Engineer: The surface this nanobody covers is an exposed strand and a neighbouring helix on a GNAT family protein from Yimella.

The target sequence is: MSLGVEETATGRLVGDVVLFWHSEKDRSGEVGYIFHPGVRGRGYAGEAVAALLDLGFGGLGLHRIVARINELNEASVRDVERLGFRREARTVESIWFKGGWATMLEYALLEREWAPRSQIPPVR

The starting binder is: QVQLQESGGGLVQAGGSLRLSCAASGNIFSNDVMGWYRQAPGKEREFVAAITSGGIALYADSVKGRFTISRDNAKNTVYLQMNSLKPEDTAVYYCASINSNYWGQGTQVTVSS

Modelled complex:
């Protein structure tokens, strides 16, 4: 599921976020995002990912959401750590990306680690 | 209990516009991520758009650039402005409080070719 991200005050598209299933059986998903280089608001990425976590945990019933981040992307690392993701792995040169081998940091978040922000449990 | 009530659906010709409204009752609205989903006959319900309290909107690729979500916290209301409508947009549209999993009853939108 790919979603465009808009700043409502200006109507400008500032990036994209993705939420996709790793395993329906395990209720496991992954988030990704790309923000336009000209956008200066680091808060947009964090707020958009937080909304996507609400969608994944609350709306889609996921148990676990992961993020895989190039270790050189310090802004994204700070964003997911600020949202409460736990680093679970460092995978050295695990992905070929844009003409080179990238080392990826693997982060995860569980529904129960996110759910304390909701005061109303989901109705089923 | 939270209640969500959609309005503004109807019949419109392709290329036309509609504005949906979703009135919320009984809850603190300003902290919720509010959104719209749709379900066409014989298809799974799909995400359309969401709006955060911090002024960020999320759009499915199929509606990006044509639909605009907005909120009026003073009226406890979420809007979906739908422009350049296509027959493929024909569905029942549902308002939702995404992080609390509350749903409205839906409003029918029919786009004729």

How do they meet?

Analyst: The binder's CDR2 pairs backbone to backbone with target Gly4, Glu6 and Thr8, while its framework Phe47 and CDR3 Ile98 rest against Leu55 on the target helix. Numbering runs sequentially along each chain, without an antibody scheme. Every structure and binding outcome here is a prediction, with no laboratory measurement behind it.

Engineer: Each step alters the reference, meaning the best binder so far. What comes of aspartate in place of Gly55, in CDR2?

Analyst: Predicted binding is stronger, and this becomes the reference. The position keeps its backbone hydrogen bonds with target Thr8 and adds one to Glu47, despite their like charges. Binder Ile56 and Ile98 gain contacts with target Val5 and Asp54 respectively, while binder Tyr59 loses a hydrogen bond to target Glu6. A better-seated loop may outweigh the repulsion.

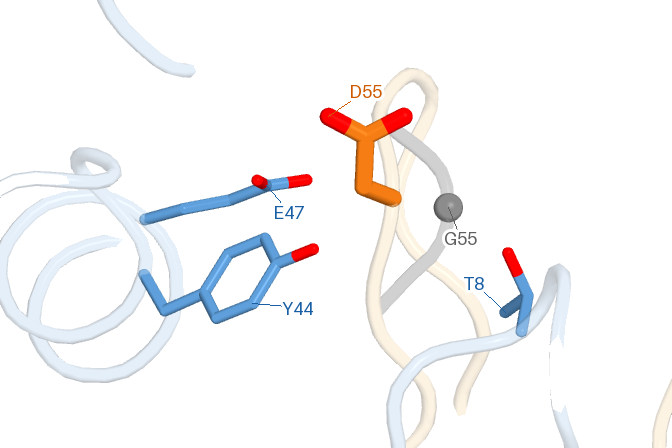
Aspartate in place of Gly55, with the old residue gray, the new one orange, and target Thr8, Tyr44 and Glu47 blue. Dashes in these pictures mark polar contacts in a single prediction; the text follows the consensus of the predictions, so the two can differ.

Engineer: What about asparagine in place of Ile28, in CDR1?

Analyst: Computed binding goes up, so the swap is kept. Neither residue touches the target consistently, and binder Val33 loses a contact with target Ala51, so the contacts don't explain the gain.

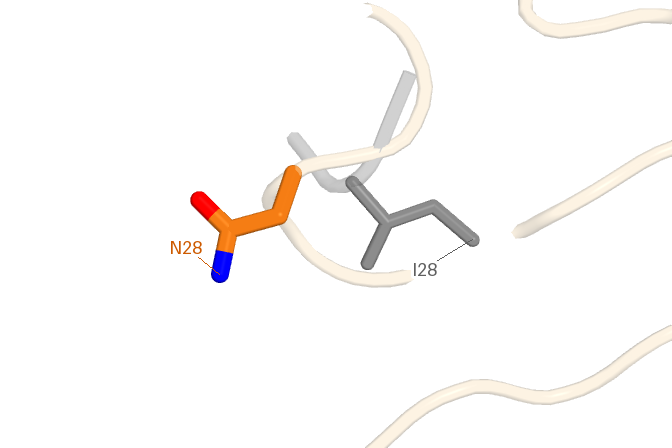
Asparagine in place of Ile28, with no target residue near enough to show.

Engineer: And asparagine in place of Val33, in the same loop?

Analyst: This is expected to be a much weaker binder, and valine stays. Val33 only grazes target Asp54, yet the variant has no reliable bound arrangement. A polar amide may sit poorly beside the helix, but there are no new contacts to check that against.

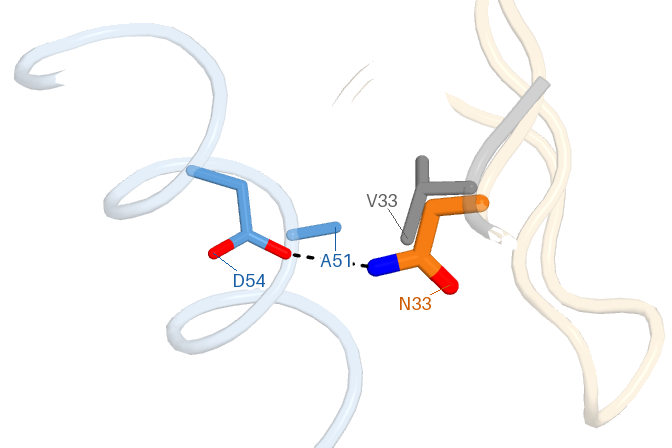
Asparagine in place of Val33, near target Ala51 and Asp54.

Engineer: How does the binder fare with histidine in place of Ala57 and asparagine in place of Tyr59 in CDR2, plus serine in place of Asn101 in CDR3?

Analyst: Computed binding goes down sharply, and none is kept. All three add hydrogen bonds to the target: His57 to Glu6 and Thr8, Asn59 to Glu6, and Ser101 to the Gly58 backbone. But the tyrosine's packing against target Glu6 disappears, as does binder Ile51's against target Thr8. That packing may matter more, though no single swap can be blamed.

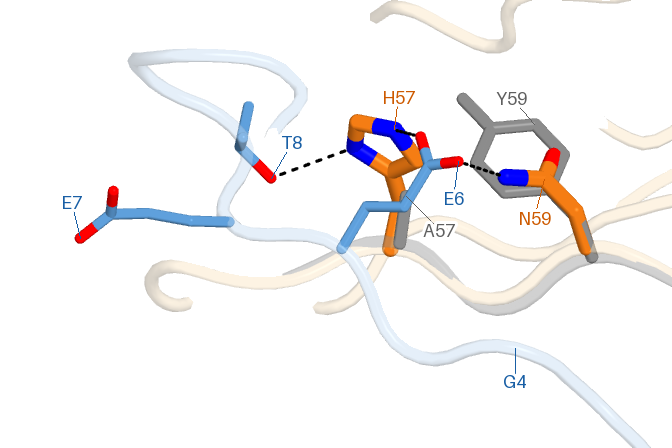
Histidine in place of Ala57 and asparagine in place of Tyr59, along target Gly4, Glu6, Glu7 and Thr8.

Engineer: Next is tyrosine in place of Thr52, tryptophan in place of Tyr59 and asparagine in place of Ile98. What happens?

Analyst: Predicted binding is far weaker, so the reference stands. In it, Thr52 hydrogen-bonds to target Glu47, Tyr59 lies against target Glu6, and Ile98 covers target Asp54 and Leu55. The variant cannot be placed with confidence. Added bulk in CDR2 and a lost hydrophobic side chain in CDR3 could both contribute.

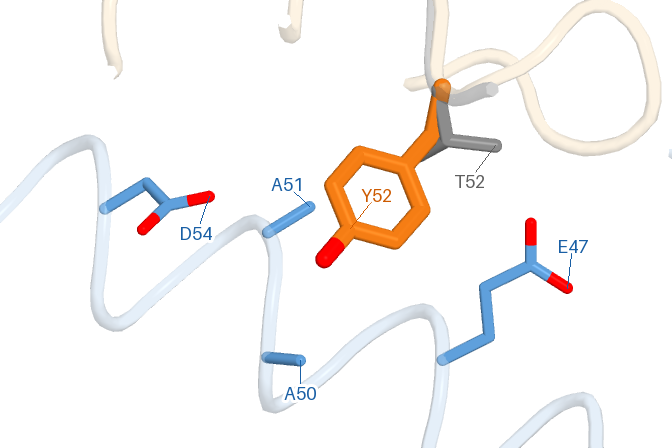
Tyrosine in place of Thr52, overlaid on the reference pose near target Glu47, Ala50, Ala51 and Asp54.

Engineer: What of leucine in place of Ile56, glutamate in place of Ser100 and glycine in place of Asn101?

Analyst: This is expected to be a stronger binder, and all three carry forward. In CDR2, Leu56 retains isoleucine's contacts with target Val5, Tyr44 and Glu47 and also reaches Ala48. In CDR3, position 100 makes no lasting contact either way, and 101 gives up a faint one with target Gly58. Leucine may fit better between strand and helix, but its contribution isn't isolated.

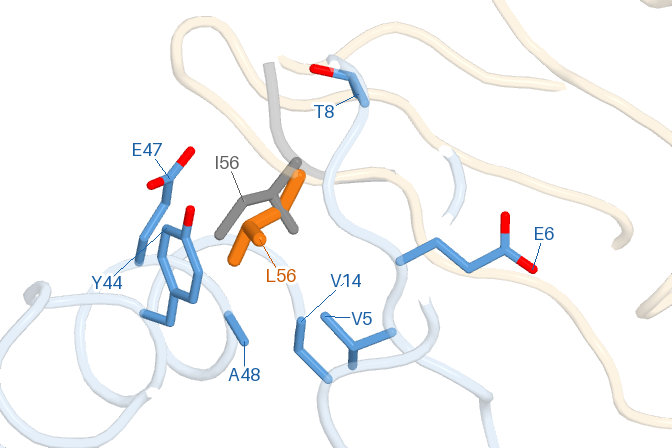
Leucine in place of Ile56, among target Val5, Tyr44, Glu47 and Ala48.

Engineer: Suppose CDR2 takes arginine in place of Gly54, arginine in place of Leu56 and glutamine in place of Ala57?

Analyst: Computed binding goes down steeply, and the set is dropped. No trustworthy complex emerges. In the reference, Gly54 skims target Thr8 and Glu47, Leu56 nestles between strand and helix, and Ala57 pairs with the backbone of target Glu6. Three long, polar side chains probably overcrowd this stretch.

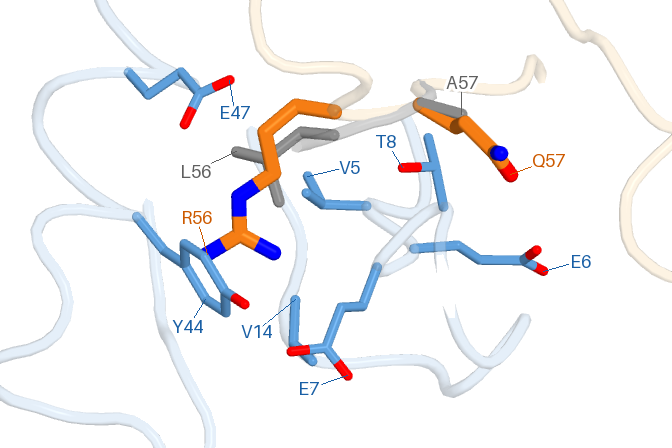
Arginine in place of Leu56 and glutamine in place of Ala57, overlaid on the reference pose near target Val5, Glu6, Tyr44 and Glu47.

Engineer: What does glutamate in place of Asp55 do?

Analyst: Predicted binding is about the same, so aspartate stays. Glutamate preserves the backbone bonds to target Thr8 and Glu47, and adds packing and a hydrogen bond with Tyr44. Its charge now sits near target Glu7 instead of Glu47. The shared backbone bonds seem to count for more than the extra reach.

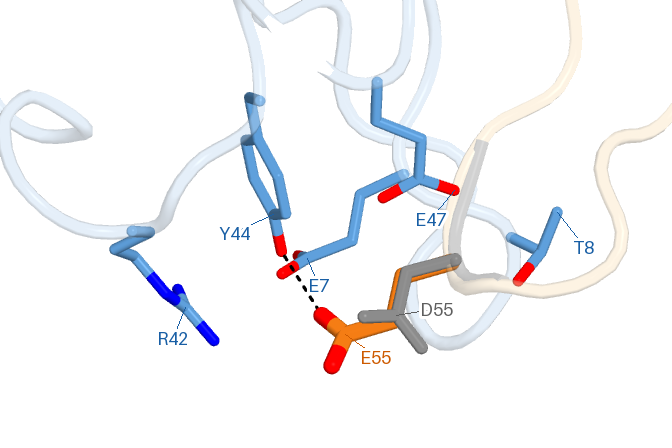
Glutamate in place of Asp55, near target Glu7, Thr8, Tyr44 and Glu47.

Engineer: And serine in place of Gly54, isoleucine in place of Leu56 and glutamine in place of Gly101?

Analyst: A much weaker binder is expected, and the reference holds. The variant's position on the target is too uncertain to read contacts from. Earlier designs accommodate Ile56, and binder Gly101 has no stable contact, so suspicion falls on the serine near target Thr8 and Glu47, without proof.

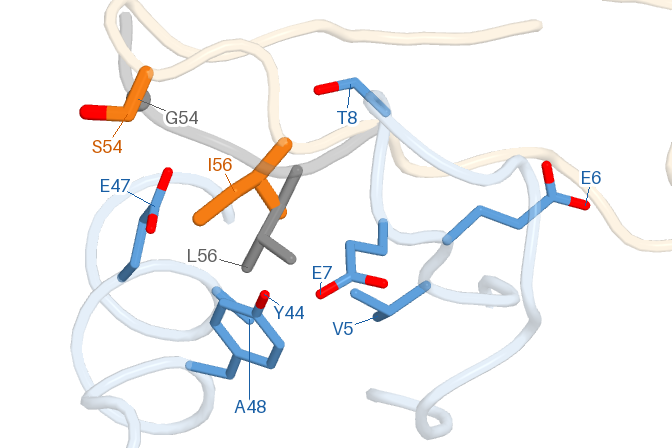
Isoleucine in place of Leu56 and serine in place of Gly54, overlaid on the reference pose near target Val5, Thr8, Tyr44 and Glu47.

Engineer: How about lysine in place of Ala57, alone?

Analyst: Predicted binding is much weaker, so alanine remains. The backbone bond with target Glu6 survives, and binder Leu56 gains one to target Thr8. But lysine now leans on Thr8 and binder Ile51 loses its contact there, as in the histidine variant. A larger residue may displace that packing.

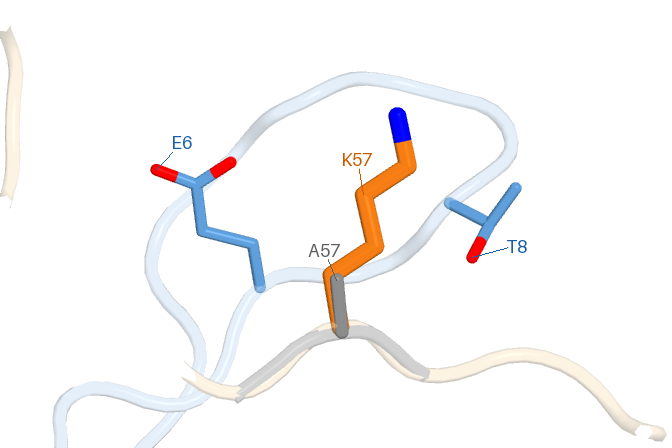
Lysine in place of Ala57, beside target Glu6 and Thr8.

Engineer: And glutamine in place of Tyr59?

Analyst: Computed binding goes down, and tyrosine stays. Glutamine still pairs with target Gly4 and touches Glu6, even adding a hydrogen bond to it. That apparently doesn't make up for the ring's nonpolar surface.

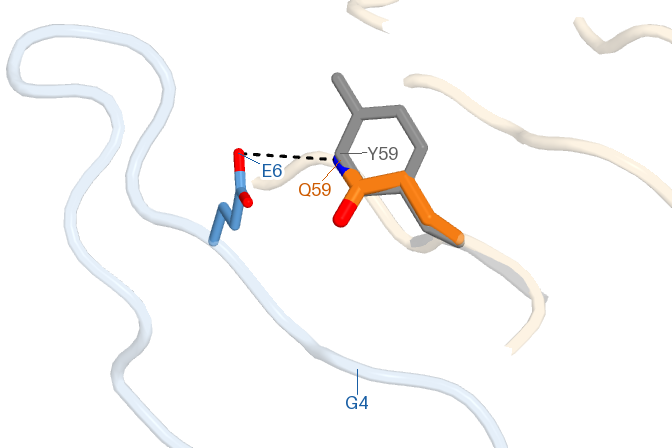
Glutamine in place of Tyr59, beside target Gly4 and Glu6.

Engineer: What follows from glycine in place of Asp55?

Analyst: This is expected to be a weaker binder, so aspartate is retained. The backbone bonds with target Thr8 persist, but the one to Glu47 goes. This mirrors the first step and suggests that the bond is worth the nearby like charge.

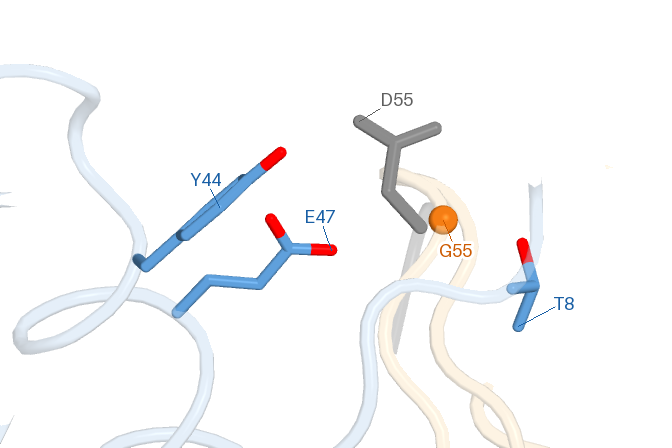
Glycine in place of Asp55, near target Thr8, Tyr44 and Glu47.

Engineer: What about threonine in place of Ala57?

Analyst: Computed binding goes down a long way, and the swap is discarded. Threonine keeps the pairing with target Glu6 and adds packing and a backbone bond to Thr8. Binder Leu56 and Leu58 gain contacts too, yet Ile51 again parts from target Thr8. Even a small branched side chain seems too much here.

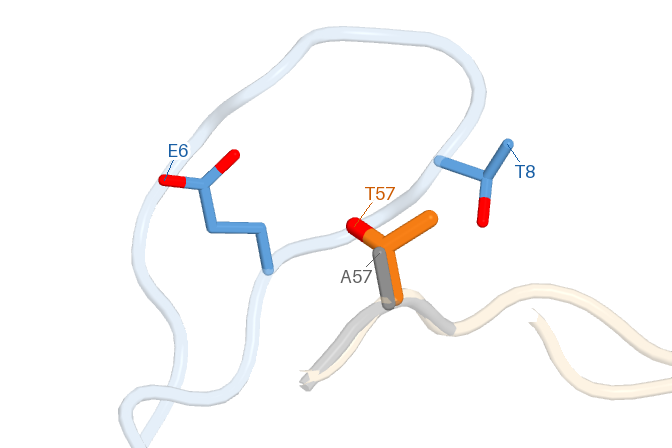
Threonine in place of Ala57, beside target Glu6 and Thr8.

Engineer: And lysine in place of Gly54?

Analyst: Predicted binding is far weaker, so glycine stays. Lysine lies against target Glu47 and makes a backbone hydrogen bond to it, but binder Asp55 loses its own bond there, and binder Asn99 leaves target Asp54. Every variant replacing this glycine fares badly, which suggests that the loop needs its small size or backbone freedom.

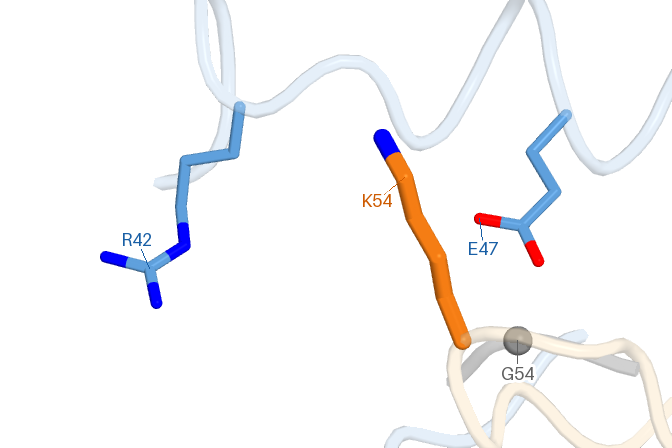
Lysine in place of Gly54, near target Arg42 and Glu47.

Engineer: In CDR3, what does leucine in place of Ile98 do?

Analyst: Computed binding is essentially unchanged, and the reference keeps isoleucine. Leucine loses the contact with target Asp54 but holds on to Leu55, so that hydrophobic contact is probably the important one.

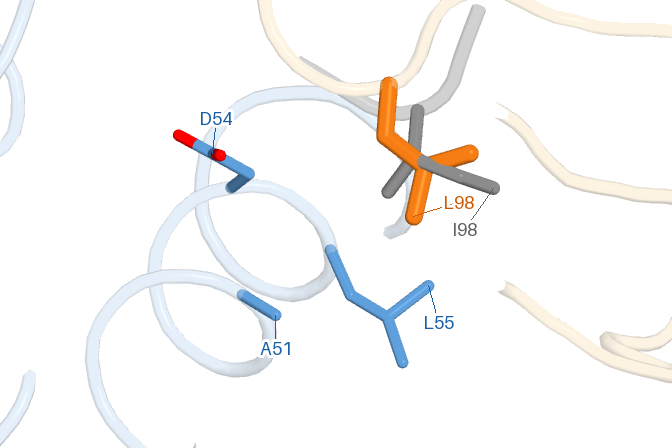
Leucine in place of Ile98, near target Ala51, Asp54 and Leu55.

Engineer: How does methionine in place of Tyr59 compare?

Analyst: It is expected to bind about equally well, and isn't adopted. Like tyrosine, it pairs with target Gly4 and rests on Glu6, so an aromatic ring appears dispensable.

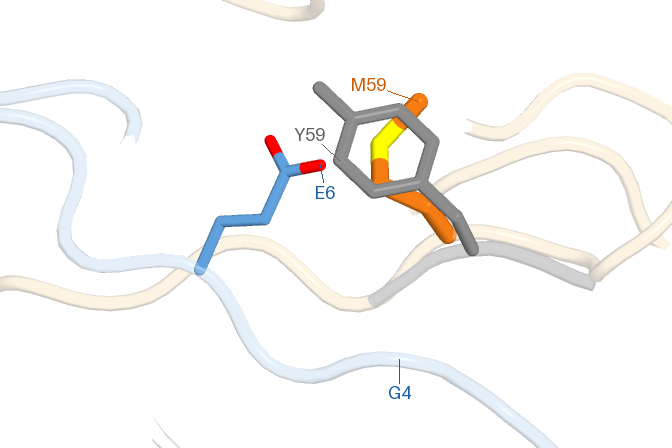
Methionine in place of Tyr59, beside target Gly4 and Glu6.

Engineer: And asparagine in place of Ile98, by itself?

Analyst: Predicted binding is weaker, leaving isoleucine in the reference. Asparagine merely brushes target Asp54 and Gly58 and no longer covers Leu55. Together with the leucine result, that points to a need for a hydrophobic partner there.

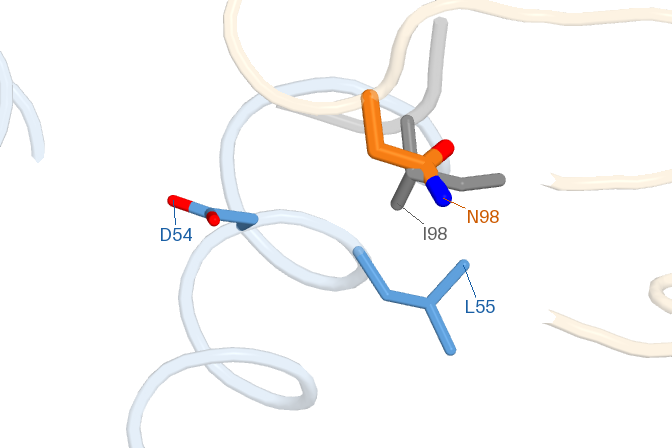
Asparagine in place of Ile98, near target Asp54 and Leu55.

Engineer: What about isoleucine in place of Tyr59?

Analyst: Computed binding stays roughly level, and tyrosine remains. The backbone bond with target Gly4 and the packing against Glu6 both persist. As with methionine, nonpolar bulk seems sufficient.

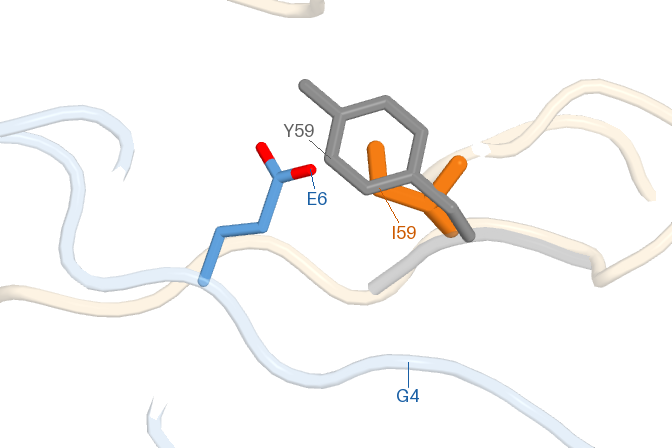
Isoleucine in place of Tyr59, beside target Gly4 and Glu6.

Engineer: Which design comes out best overall?

Analyst: The one with asparagine in place of Ile28, aspartate in place of Gly55, leucine in place of Ile56, glutamate in place of Ser100 and glycine in place of Asn101. Its predicted binding is far stronger than the starting binder's, and its interface is modelled with confidence.

Its sequence is: QVQLQESGGGLVQAGGSLRLSCAASGNNFSNDVMGWYRQAPGKEREFVAAITSGDLALYADSVKGRFTISRDNAKNTVYLQMNSLKPEDTAVYYCASINEGYWGQGTQVTVSS

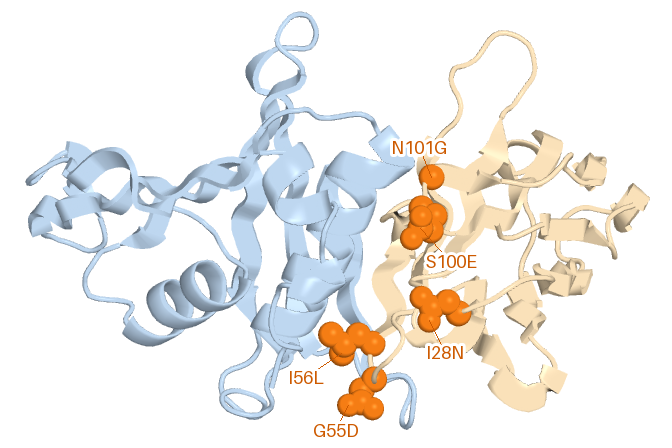
The whole final complex, with the target pale blue, the binder pale orange and the side chains that differ from the start as orange spheres.

Engineer: So what does this target want from a binder?

Analyst: The predictions favor a CDR2 whose backbone at 55, 57 and 59 pairs with the target strand. They prefer glycine at 54, aspartate or glutamate at 55, alanine at 57, and tyrosine, methionine or isoleucine at 59. Leucine suits 56, though its support comes from a combined step, and isoleucine or leucine at 98 covers target Leu55.

Around these, binder Tyr37, Phe47 and Leu58 cover the hydrophobic patch of target Leu3, Ala51 and Leu55. Binder Thr52 hydrogen-bonds to target Glu47, and binder Lys64 forms a salt bridge with target Asp16, though none of these five is varied alone.

The predictions argue against enlarging binder positions 54 or 57, putting polar amides at 33, 59 or 98, and accepting extra hydrogen bonds at the cost of existing packing, especially that of binder Ile51 against target Thr8.